Nanobody design against a FliG C-terminal domain-containing protein from Taibaiella

The target is a Taibaiella protein annotated as containing the C-terminal domain of the flagellar motor switch protein FliG; the sequence used may be a single domain of it. The site is mostly helical, with adjoining loops, and mixes hydrophobic and charged side chains.

Target sequence: MAPNPTDVLRDTLAQSFGLAISDLVSEEKIIEALTLRVEELIAGNPDQLFSMLYRLDISEARIKAAMALDHEVTKKIAVLIYERQLEKIISRNQFRSTRPDDDLAW

Starting nanobody: EVQLQESGGGLVQAGGSLRLSCAASGSTIKNKGIGWYRQAPGKQREVVAVITSSGFPVYVDSVKGRFTISRDNAKNTVYLQMNSLKPEDTAVYYCNVLIYRDNEEGEWGKGTLVTVSS

Modelled complex:
């Protein structure tokens, strides 16, 4: 059976964001793990966080909007990361018009 | 735990519309992402659309602009509104939780058959 979006998402989150696979068992746990990761990056390596957000095409406007509300900022950033990863995996074009048709066979 | 039941399929002419329902029981789905999937005869099951617990929808390119996924947490139900249906949309449609534990695959229901005649 072709890889489903859940398997691709788990692999991506583990490899690209350093999340433990044991945390990738529900949407709630994924958001919690991403929130902790964002907190770690803000505290220790904020340039890496902003680089990751830019690679995800999370716009500066969306980041600023999340920060301007001043409550649960790290959770809101974590949700943006989760939503953008789903978008990239399911759409398979990452804002580009060309993609192999074979990549749509799931 | 959560039990999902698909309904709303049927026979429709090309260009027509159907609305599928994914009714949950046993526990709430308000904190869960839900996906709609489909399986055409002789093909593998594929994702069609997903909606996160907060209501963020994502679609495969082949259904964008034609299908709309939505949720009603008060009714513990997720919907797939399918417009401008094409014969290639013919499949058994399933819903399932989007994220499940590695050693527990989501339980797949019987699905609901959608047949689009040309």
């Amino acid at each position: 059976m072709a890889p489903n979006p859940t398997d691709v998402l788990r692999d991506t989150l583990a490899q690209s964001f350093g999340l433990a696979i044991s945390d990738l068992v529900s949407e709630e746990k994924i958001i919690e793990a991403l929130t902790l990761r964002v907190e770690e990056l803000i505290a220790g390596n904020p340039d890496q966080l902003f680089s990751m957000l830019y690679r995800l095409d999370i716009s500066e406007a969306r980041i600023k909007a999340a920060m301007a509300l001043d409550h649960e900022v790290t959770k809101k950033i974590a949700v943006l990361i989760y939503e953008r990863q789903l978008e990239k995996i399911i759409s398979r074009n990452q804002f580009r018009s060309t993609r192999p048709d074979d990549d749509l066979a799931w | 735990e959560v039990q999902l039941q698909e309904s709303g399929g049927g026979l429709v002419q090309a260009g027509g519309s159907l609305r599928l329902s994914c009714a949950a029981s046993g526990s709430t789905i308000k904190n869960k992402g839900i996906g709609w999937y489909r399986q055409a005869p002789g093909k593998q099951r594929e994702v069609v659309a997903v909606i996160t617990s907060s209501g963020f929808p994502v679609y495969v390119d082949s259904v964008k602009g034609r299908f709309t996924i939505s949720r009603d947490n008060a009714k513990n139900t997720v919907y797939l509104q399918m417009n401008s249906l094409k014969p290639e949309d013919t499949a058994v449609y399933y819903c399932n939780v989007l994220i499940y534990r590695d050693n527990e695959e989501g339980e797949w229901g019987k699905g609901t058959l959608v047949t689009v005649s040309s």

Numbering runs sequentially along each chain, without an antibody numbering scheme. All structures and binding effects here come from a model, and experiments could show something different.

At the start, the binder's CDR1 and CDR2 hydrogen-bond to target E27, and CDR2 also lies against target Y82, E83, L86, E87 and I90. CDR3 reaches the target's N-terminal stretch and the region around V25. Each round is compared with the baseline, the best design so far, and its swaps carry forward only if it becomes the new baseline.

Round 1. G33D in CDR1 comes with F56Y in CDR2. The backbone of G33 hydrogen-bonds to target E27, and F56 rests on target E83. Predicted binding is greatly reduced, and the model finds no reliable pose. An aspartate near E27 could bring both crowding and charge repulsion, though the two swaps are not separated.

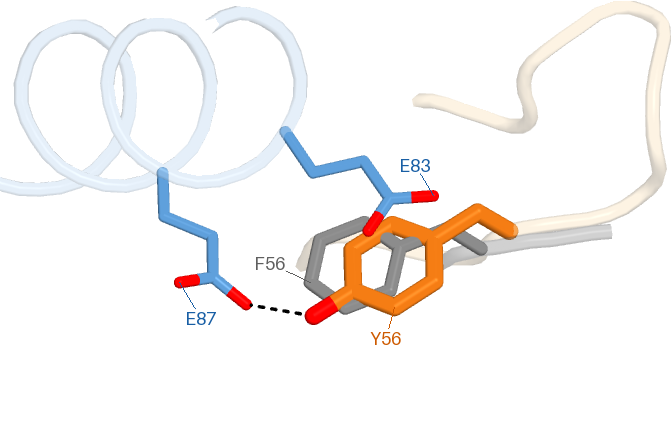
F56Y near target E83 and E87, with the old side chain gray, the new one orange and target residues blue, as in every close-up. The close-ups each come from a single predicted structure, whose polar contacts are dashed; the text goes by what most predictions agree on, which may be fewer bonds.

Round 2. L98V and R101E both fall in CDR3. L98 contacts target L86 and makes a backbone hydrogen bond to target T6, while R101 only grazes target R10 and V25. The pair is predicted to diminish binding. The pose shifts, V98 rests on T6 without reaching L86, and E101 stays peripheral. Binder I99 also leaves target S26 and I30. Valine may be too short to bridge the two target helices.

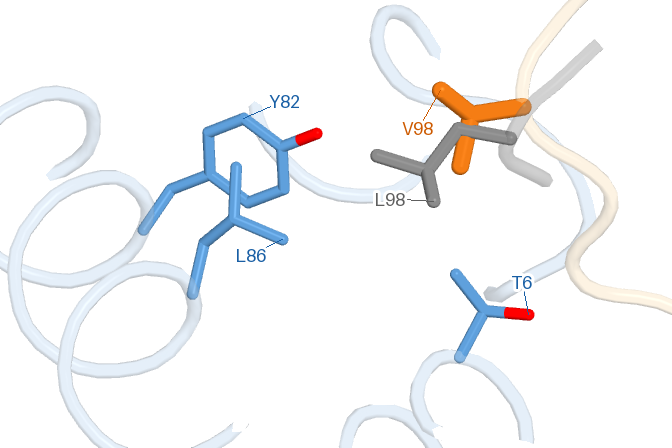
L98V with target T6, Y82 and L86.

Round 3. L98F and R101P revisit the same positions, leucine against target T6 and L86 and arginine at the edge of the site. Predicted binding is improved, and this becomes the baseline. F98 keeps the backbone bond to T6 and spans target P5, L86 and I90, while P101 settles on target V25. Binder V47 and V50 gain contacts with I90 and L86, respectively. The ring probably fills a hydrophobic patch and proline may steady the loop, but their shares are unknown.

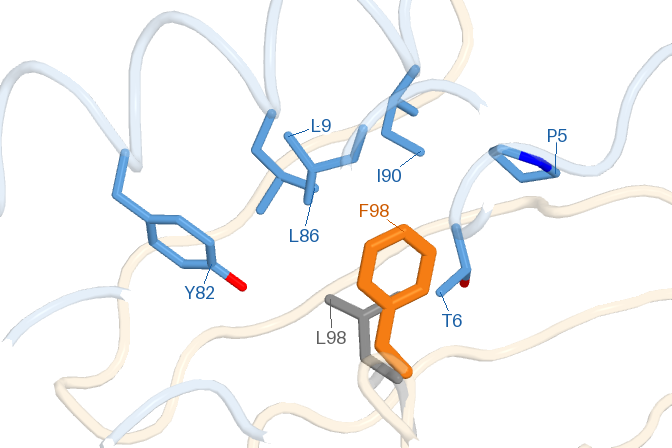
L98F among target P5, T6, L9, Y82, L86 and I90.

Round 4. N31V replaces a CDR1 residue that brushes target E28, and P101F replaces the proline on target V25. Together they are predicted to impair binding. V31 hardly engages the target, and F101 lies against target R10 instead of V25. Binder Y100 loses its backbone bond to R10, suggesting that the loop has been disturbed.

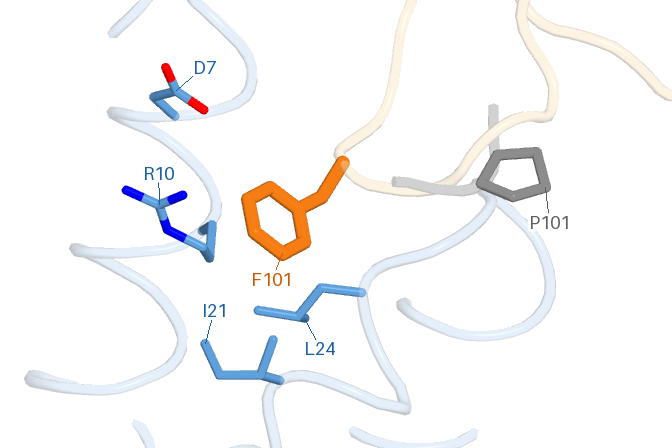
P101F near target D7, R10, I21 and L24, with the old binder laid onto the new pose.

Round 5. S53H and F56E change CDR2. S53 holds target E27 through both backbone and side chain, and F56 lies across target E83 and E87. Predicted binding is sharply reduced, with no dependable pose. Histidine may not fit where serine does, and E56 would put a negative charge beside two target glutamates.

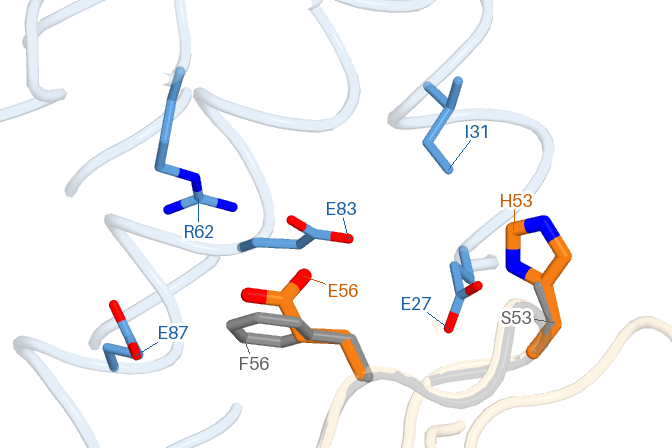
F56E and S53H with target E27, I31, R62, E83 and E87, the variant laid onto the earlier design's pose.

Round 6. G33N is paired with F56Y, at the backbone contact with target E27 and the ring over target E83 and E87. The combination is predicted to diminish binding severely, and no convincing pose emerges. Asparagine is neutral, so charge at position 33 cannot explain both this result and round 1. Lack of room there could, although both rounds also contain F56Y.

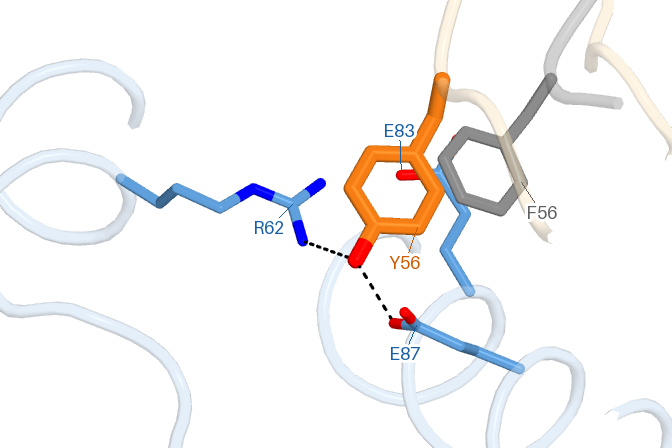
F56Y beside target R62, E83 and E87.

Round 7. F98Y and Y100N alter two CDR3 aromatics. F98 covers target P5, L86 and I90. Y100 hydrogen-bonds to target N4, rests on T6 and binds R10 through its backbone. Predicted binding is reduced. Y98 loses P5 and I90, and N100 keeps only the backbone bond. A hydroxyl may suit the hydrophobic patch poorly, and asparagine probably lacks tyrosine's reach.

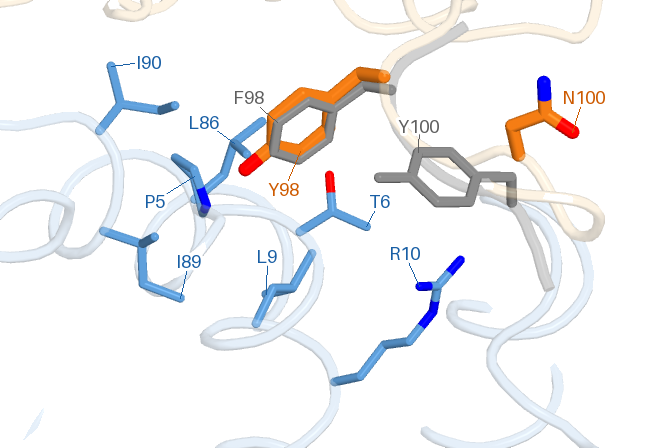
F98Y and Y100N with target P5, T6, L9, R10, L86, I89 and I90.

Round 8. S53Q, Y100I and P101L replace the serine on target E27, the tyrosine on target N4, T6 and R10, and the proline on target V25. These swaps are predicted to impair binding. L101 still touches V25, but Q53 and I100 retain only their backbone bonds, and binder G33 lets go of E27. The loss of both hydroxyl groups is a plausible cost.

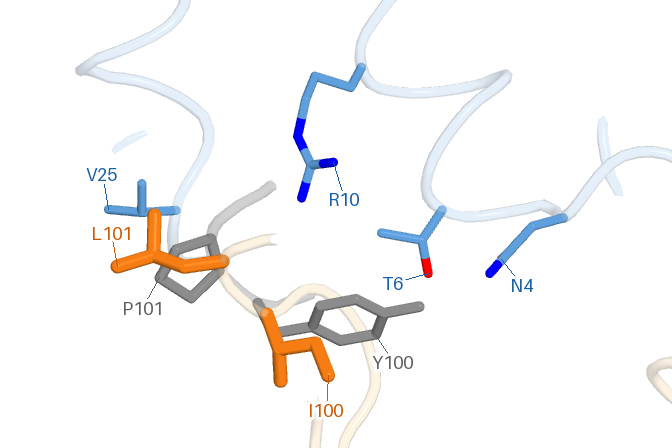
Y100I and P101L near target N4, T6, R10 and V25.

Round 9. T52V and F56P fall in CDR2, where T52 lightly touches target E27, Y82 and L86 and F56 covers target E83 and E87. Predicted binding is heavily reduced, and the model cannot place the binder with confidence. Valine removes a hydroxyl, while proline removes the aromatic ring and may distort the loop; either could be responsible.

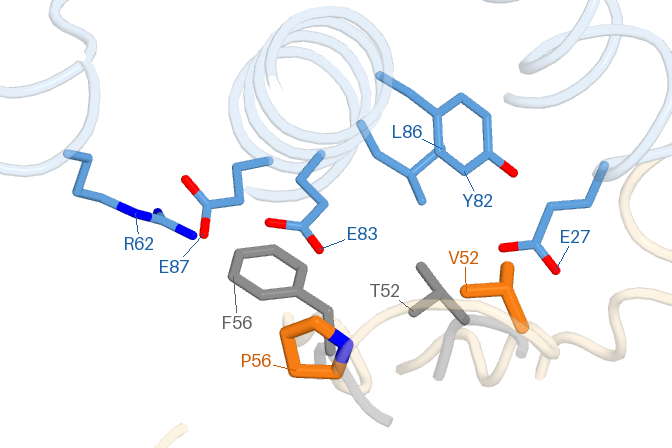
T52V and F56P with target E27, R62, Y82, E83, L86 and E87.

Round 10. S53R and P101Y put large side chains in place of the serine bonded to target E27 and the proline on target V25. They are predicted to diminish binding strongly. R53 forms a salt bridge with target E28, but the pose shifts, the side-chain hydrogen bond to E27 disappears and Y101 only skims V25 and S26. Binder G33, V47 and V50 lose contacts too. An added charge pair apparently cannot make up for the poorer fit.

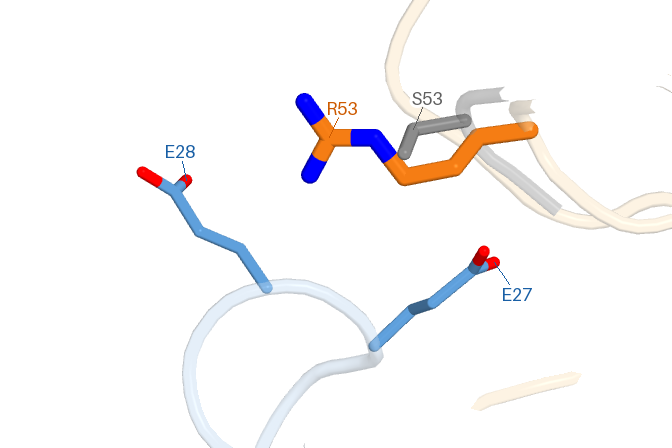
S53R beside target E27 and E28.

Round 11. T52E is combined with D102W in CDR3. T52 sits loosely by target E27, Y82 and L86, while D102 forms a salt bridge with target R10 but lies near the like-charged D7. Predicted binding is greatly reduced, leaving no reliable pose. E52 would approach an already acidic surface, and tryptophan gives up the salt bridge while adding bulk.

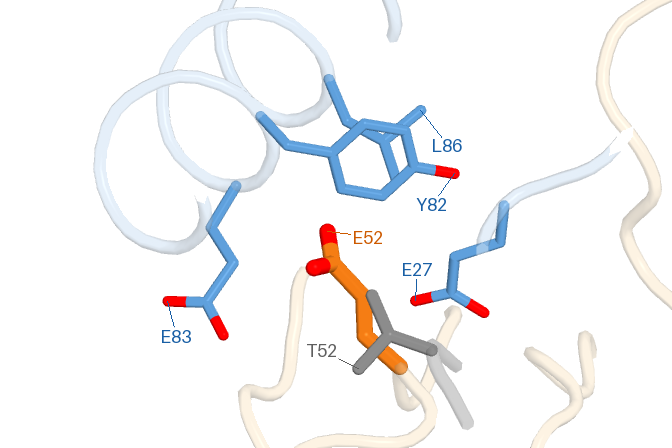
T52E among target E27, Y82, E83 and L86.

Round 12. G55S, F56Y and Y59W all lie in CDR2. G55 has no stable target contact, F56 covers target E83 and E87, and Y59 brushes target I90. The trio is predicted to boost binding and becomes the baseline. Y56 stays on E83 and adds a hydrogen bond to E87, while S55 and W59 engage the target little or not at all. That bond is the most visible gain, though loop shape may also contribute. With Y56 accommodated here, position 33 becomes the likelier problem in rounds 1 and 6.

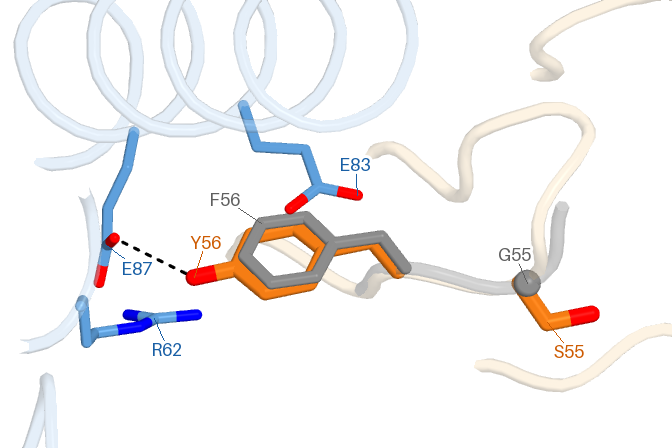
F56Y and G55S with target R62, E83 and E87.

Round 13. S54E changes a CDR2 residue that grazes target E27, V79 and E83, and Y100S removes the ring at target N4 and T6. Predicted binding is markedly reduced. The pose shifts, and E54 contacts E27 but sits close to the like-charged target E28. S100 makes only a backbone bond to T6. Repulsion and the missing ring probably both count against it.

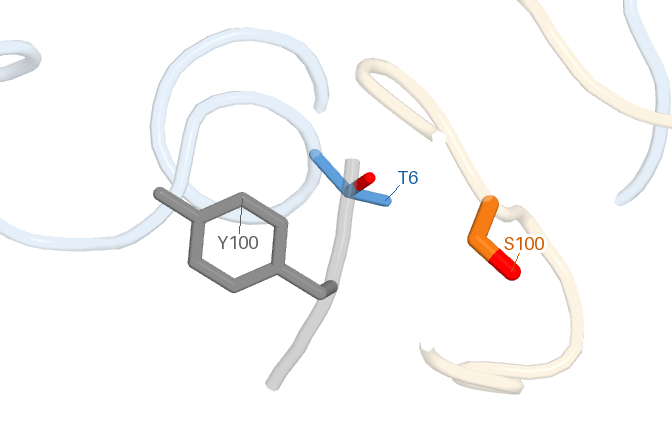
Y100S near target T6, with the old binder laid onto the new pose.

Round 14. T52R, Y56T and V58S rework CDR2. T52 is in light contact with target E27, Y82, E83 and L86, Y56 engages target E83 and E87, and V58 rests on target L86, E87 and I90. The set is predicted to impair binding severely, and no credible pose results. Arginine may crowd position 52 despite its complementary charge, while the other swaps strip away packing surface.

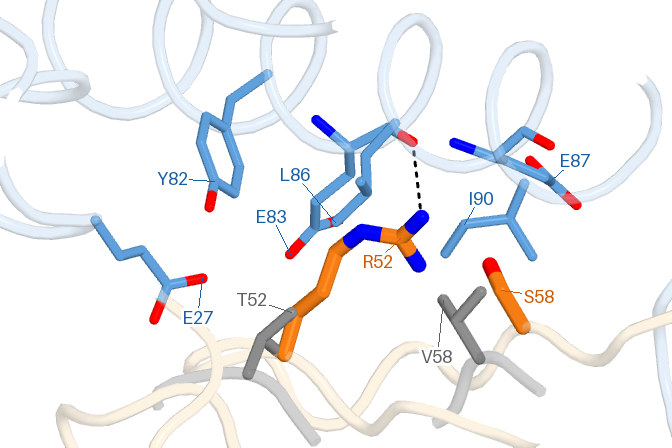
T52R and V58S with target E27, Y82, E83, L86, E87 and I90.

Round 15. Y56L, I99M and P101T replace the tyrosine bonded to target E87, the isoleucine on target S26, E27 and I30, and the proline on target V25. Predicted binding is far below the baseline. L56 still touches target E83 and E87 but cannot make the hydrogen bond, and T101 has no lasting contact. M99 reaches target T6 and L9 but leaves E27. Binder V47 and V50 also lose contacts, suggesting a looser fit overall.

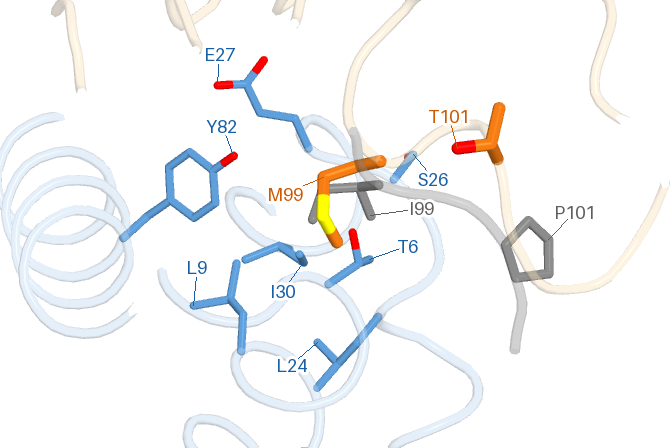
I99M and P101T with target T6, L9, L24, S26, E27, I30 and Y82.

Round 16. I99L and Y100M change neighbors in CDR3, the first on target S26, E27 and I30 and the second on target N4, T6 and R10. This is predicted to diminish binding. L99 turns toward target T6, L9 and Y82, M100 makes only glancing contacts, and binder V47 and F98 lose target P5. Hydrophobic character alone seems insufficient here; side-chain shape probably matters too.

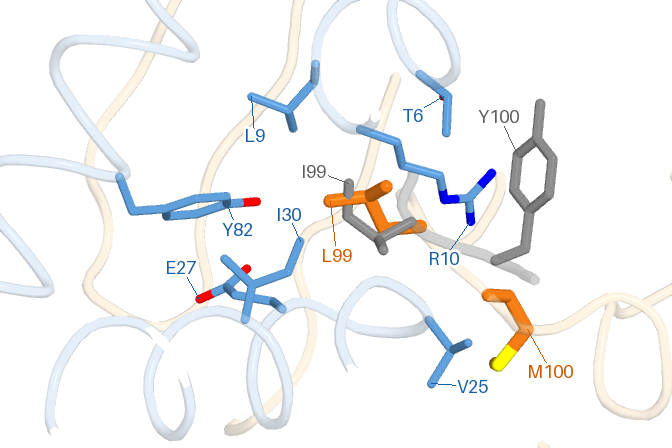
I99L and Y100M with target T6, L9, R10, V25, E27, I30 and Y82.

Round 17. S53N and Y56F replace the hydroxyl-bearing residues bonded to target E27 and E87, respectively. Predicted binding is drastically reduced, with no trustworthy pose. Earlier baselines dock with F56, so suspicion falls mainly on N53, although it is not tested alone.

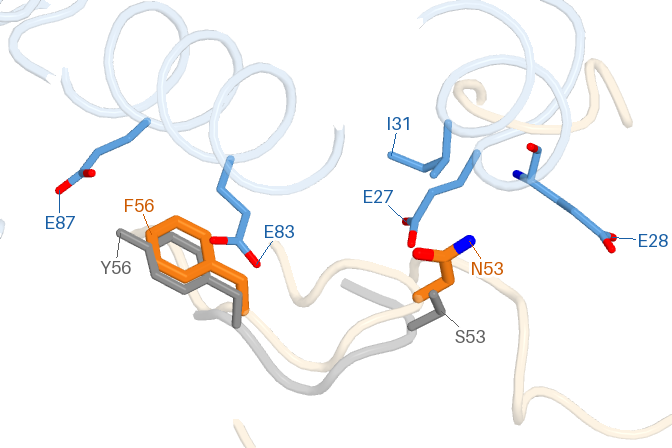
Y56F and S53N with target E27, E28, I31, E83 and E87, the variant laid onto the earlier design's pose.

Round 18. D102P and G106P put prolines into CDR3. D102 pairs with target R10 while lying near target D7, and G106 makes no stable target contact. The swaps are predicted to improve binding and are kept. P102 rests against R10, giving up the salt bridge but also the repulsion from D7, and P106 stays off the target. Charge relief or a stiffer loop could explain the gain.

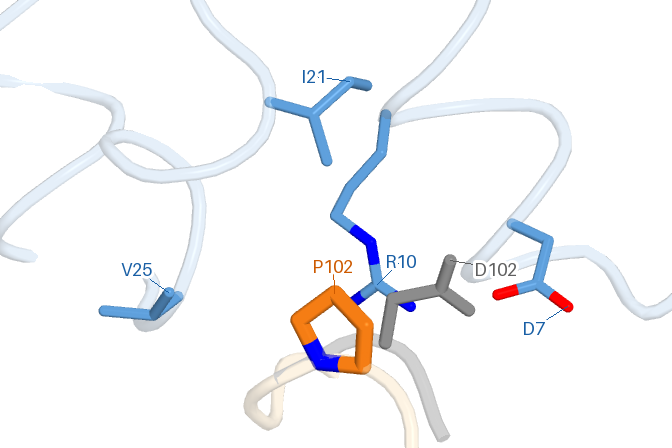
D102P near target D7, R10, I21 and V25.

The round 18 design is the best overall, carrying G55S, F56Y, Y59W, L98F, R101P, D102P and G106P. Its predicted binding is greatly improved over the start, though confidence in the modelled interface is only moderate.

Final nanobody: EVQLQESGGGLVQAGGSLRLSCAASGSTIKNKGIGWYRQAPGKQREVVAVITSSSYPVWVDSVKGRFTISRDNAKNTVYLQMNSLKPEDTAVYYCNVFIYPPNEEPEWGKGTLVTVSS

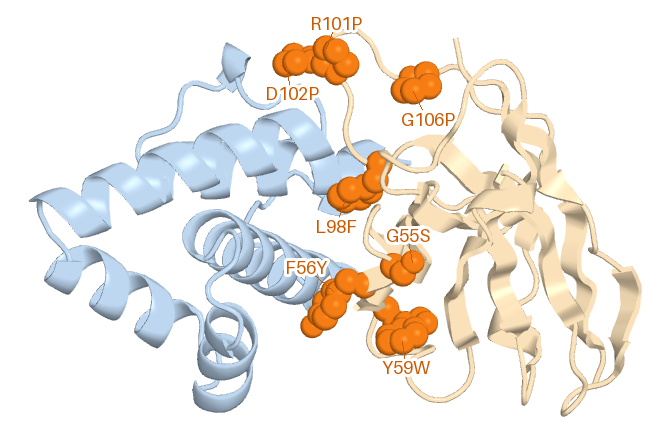
The final complex, with the target pale blue, the binder pale orange and side chains that differ from the start as orange spheres.

Every round changes several residues, so preferences at single positions remain inferences. The predictions favor hydrophobic cover for target P5, L86 and I90, supplied by phenylalanine at binder position 98 together with V47, V50 and V58. At target E27 they favor small residues, with binder G33 and S53 providing hydrogen bonds. Target E83 and E87 suit an aromatic ring at binder position 56, preferably a tyrosine that can bond to E87.

Along the rest of CDR3, the predictions favor I99 against target S26, E27 and I30, Y100 against target N4, T6 and R10, and prolines at 101 and 102 against target V25 and R10. They disfavor new acidic residues facing the target's glutamates, larger side chains at binder positions 33 and 53, replacement of T52 or Y100, and aromatic bulk at 101. A salt bridge appears to be worth less on this surface than a close fit that preserves the existing hydrogen bonds.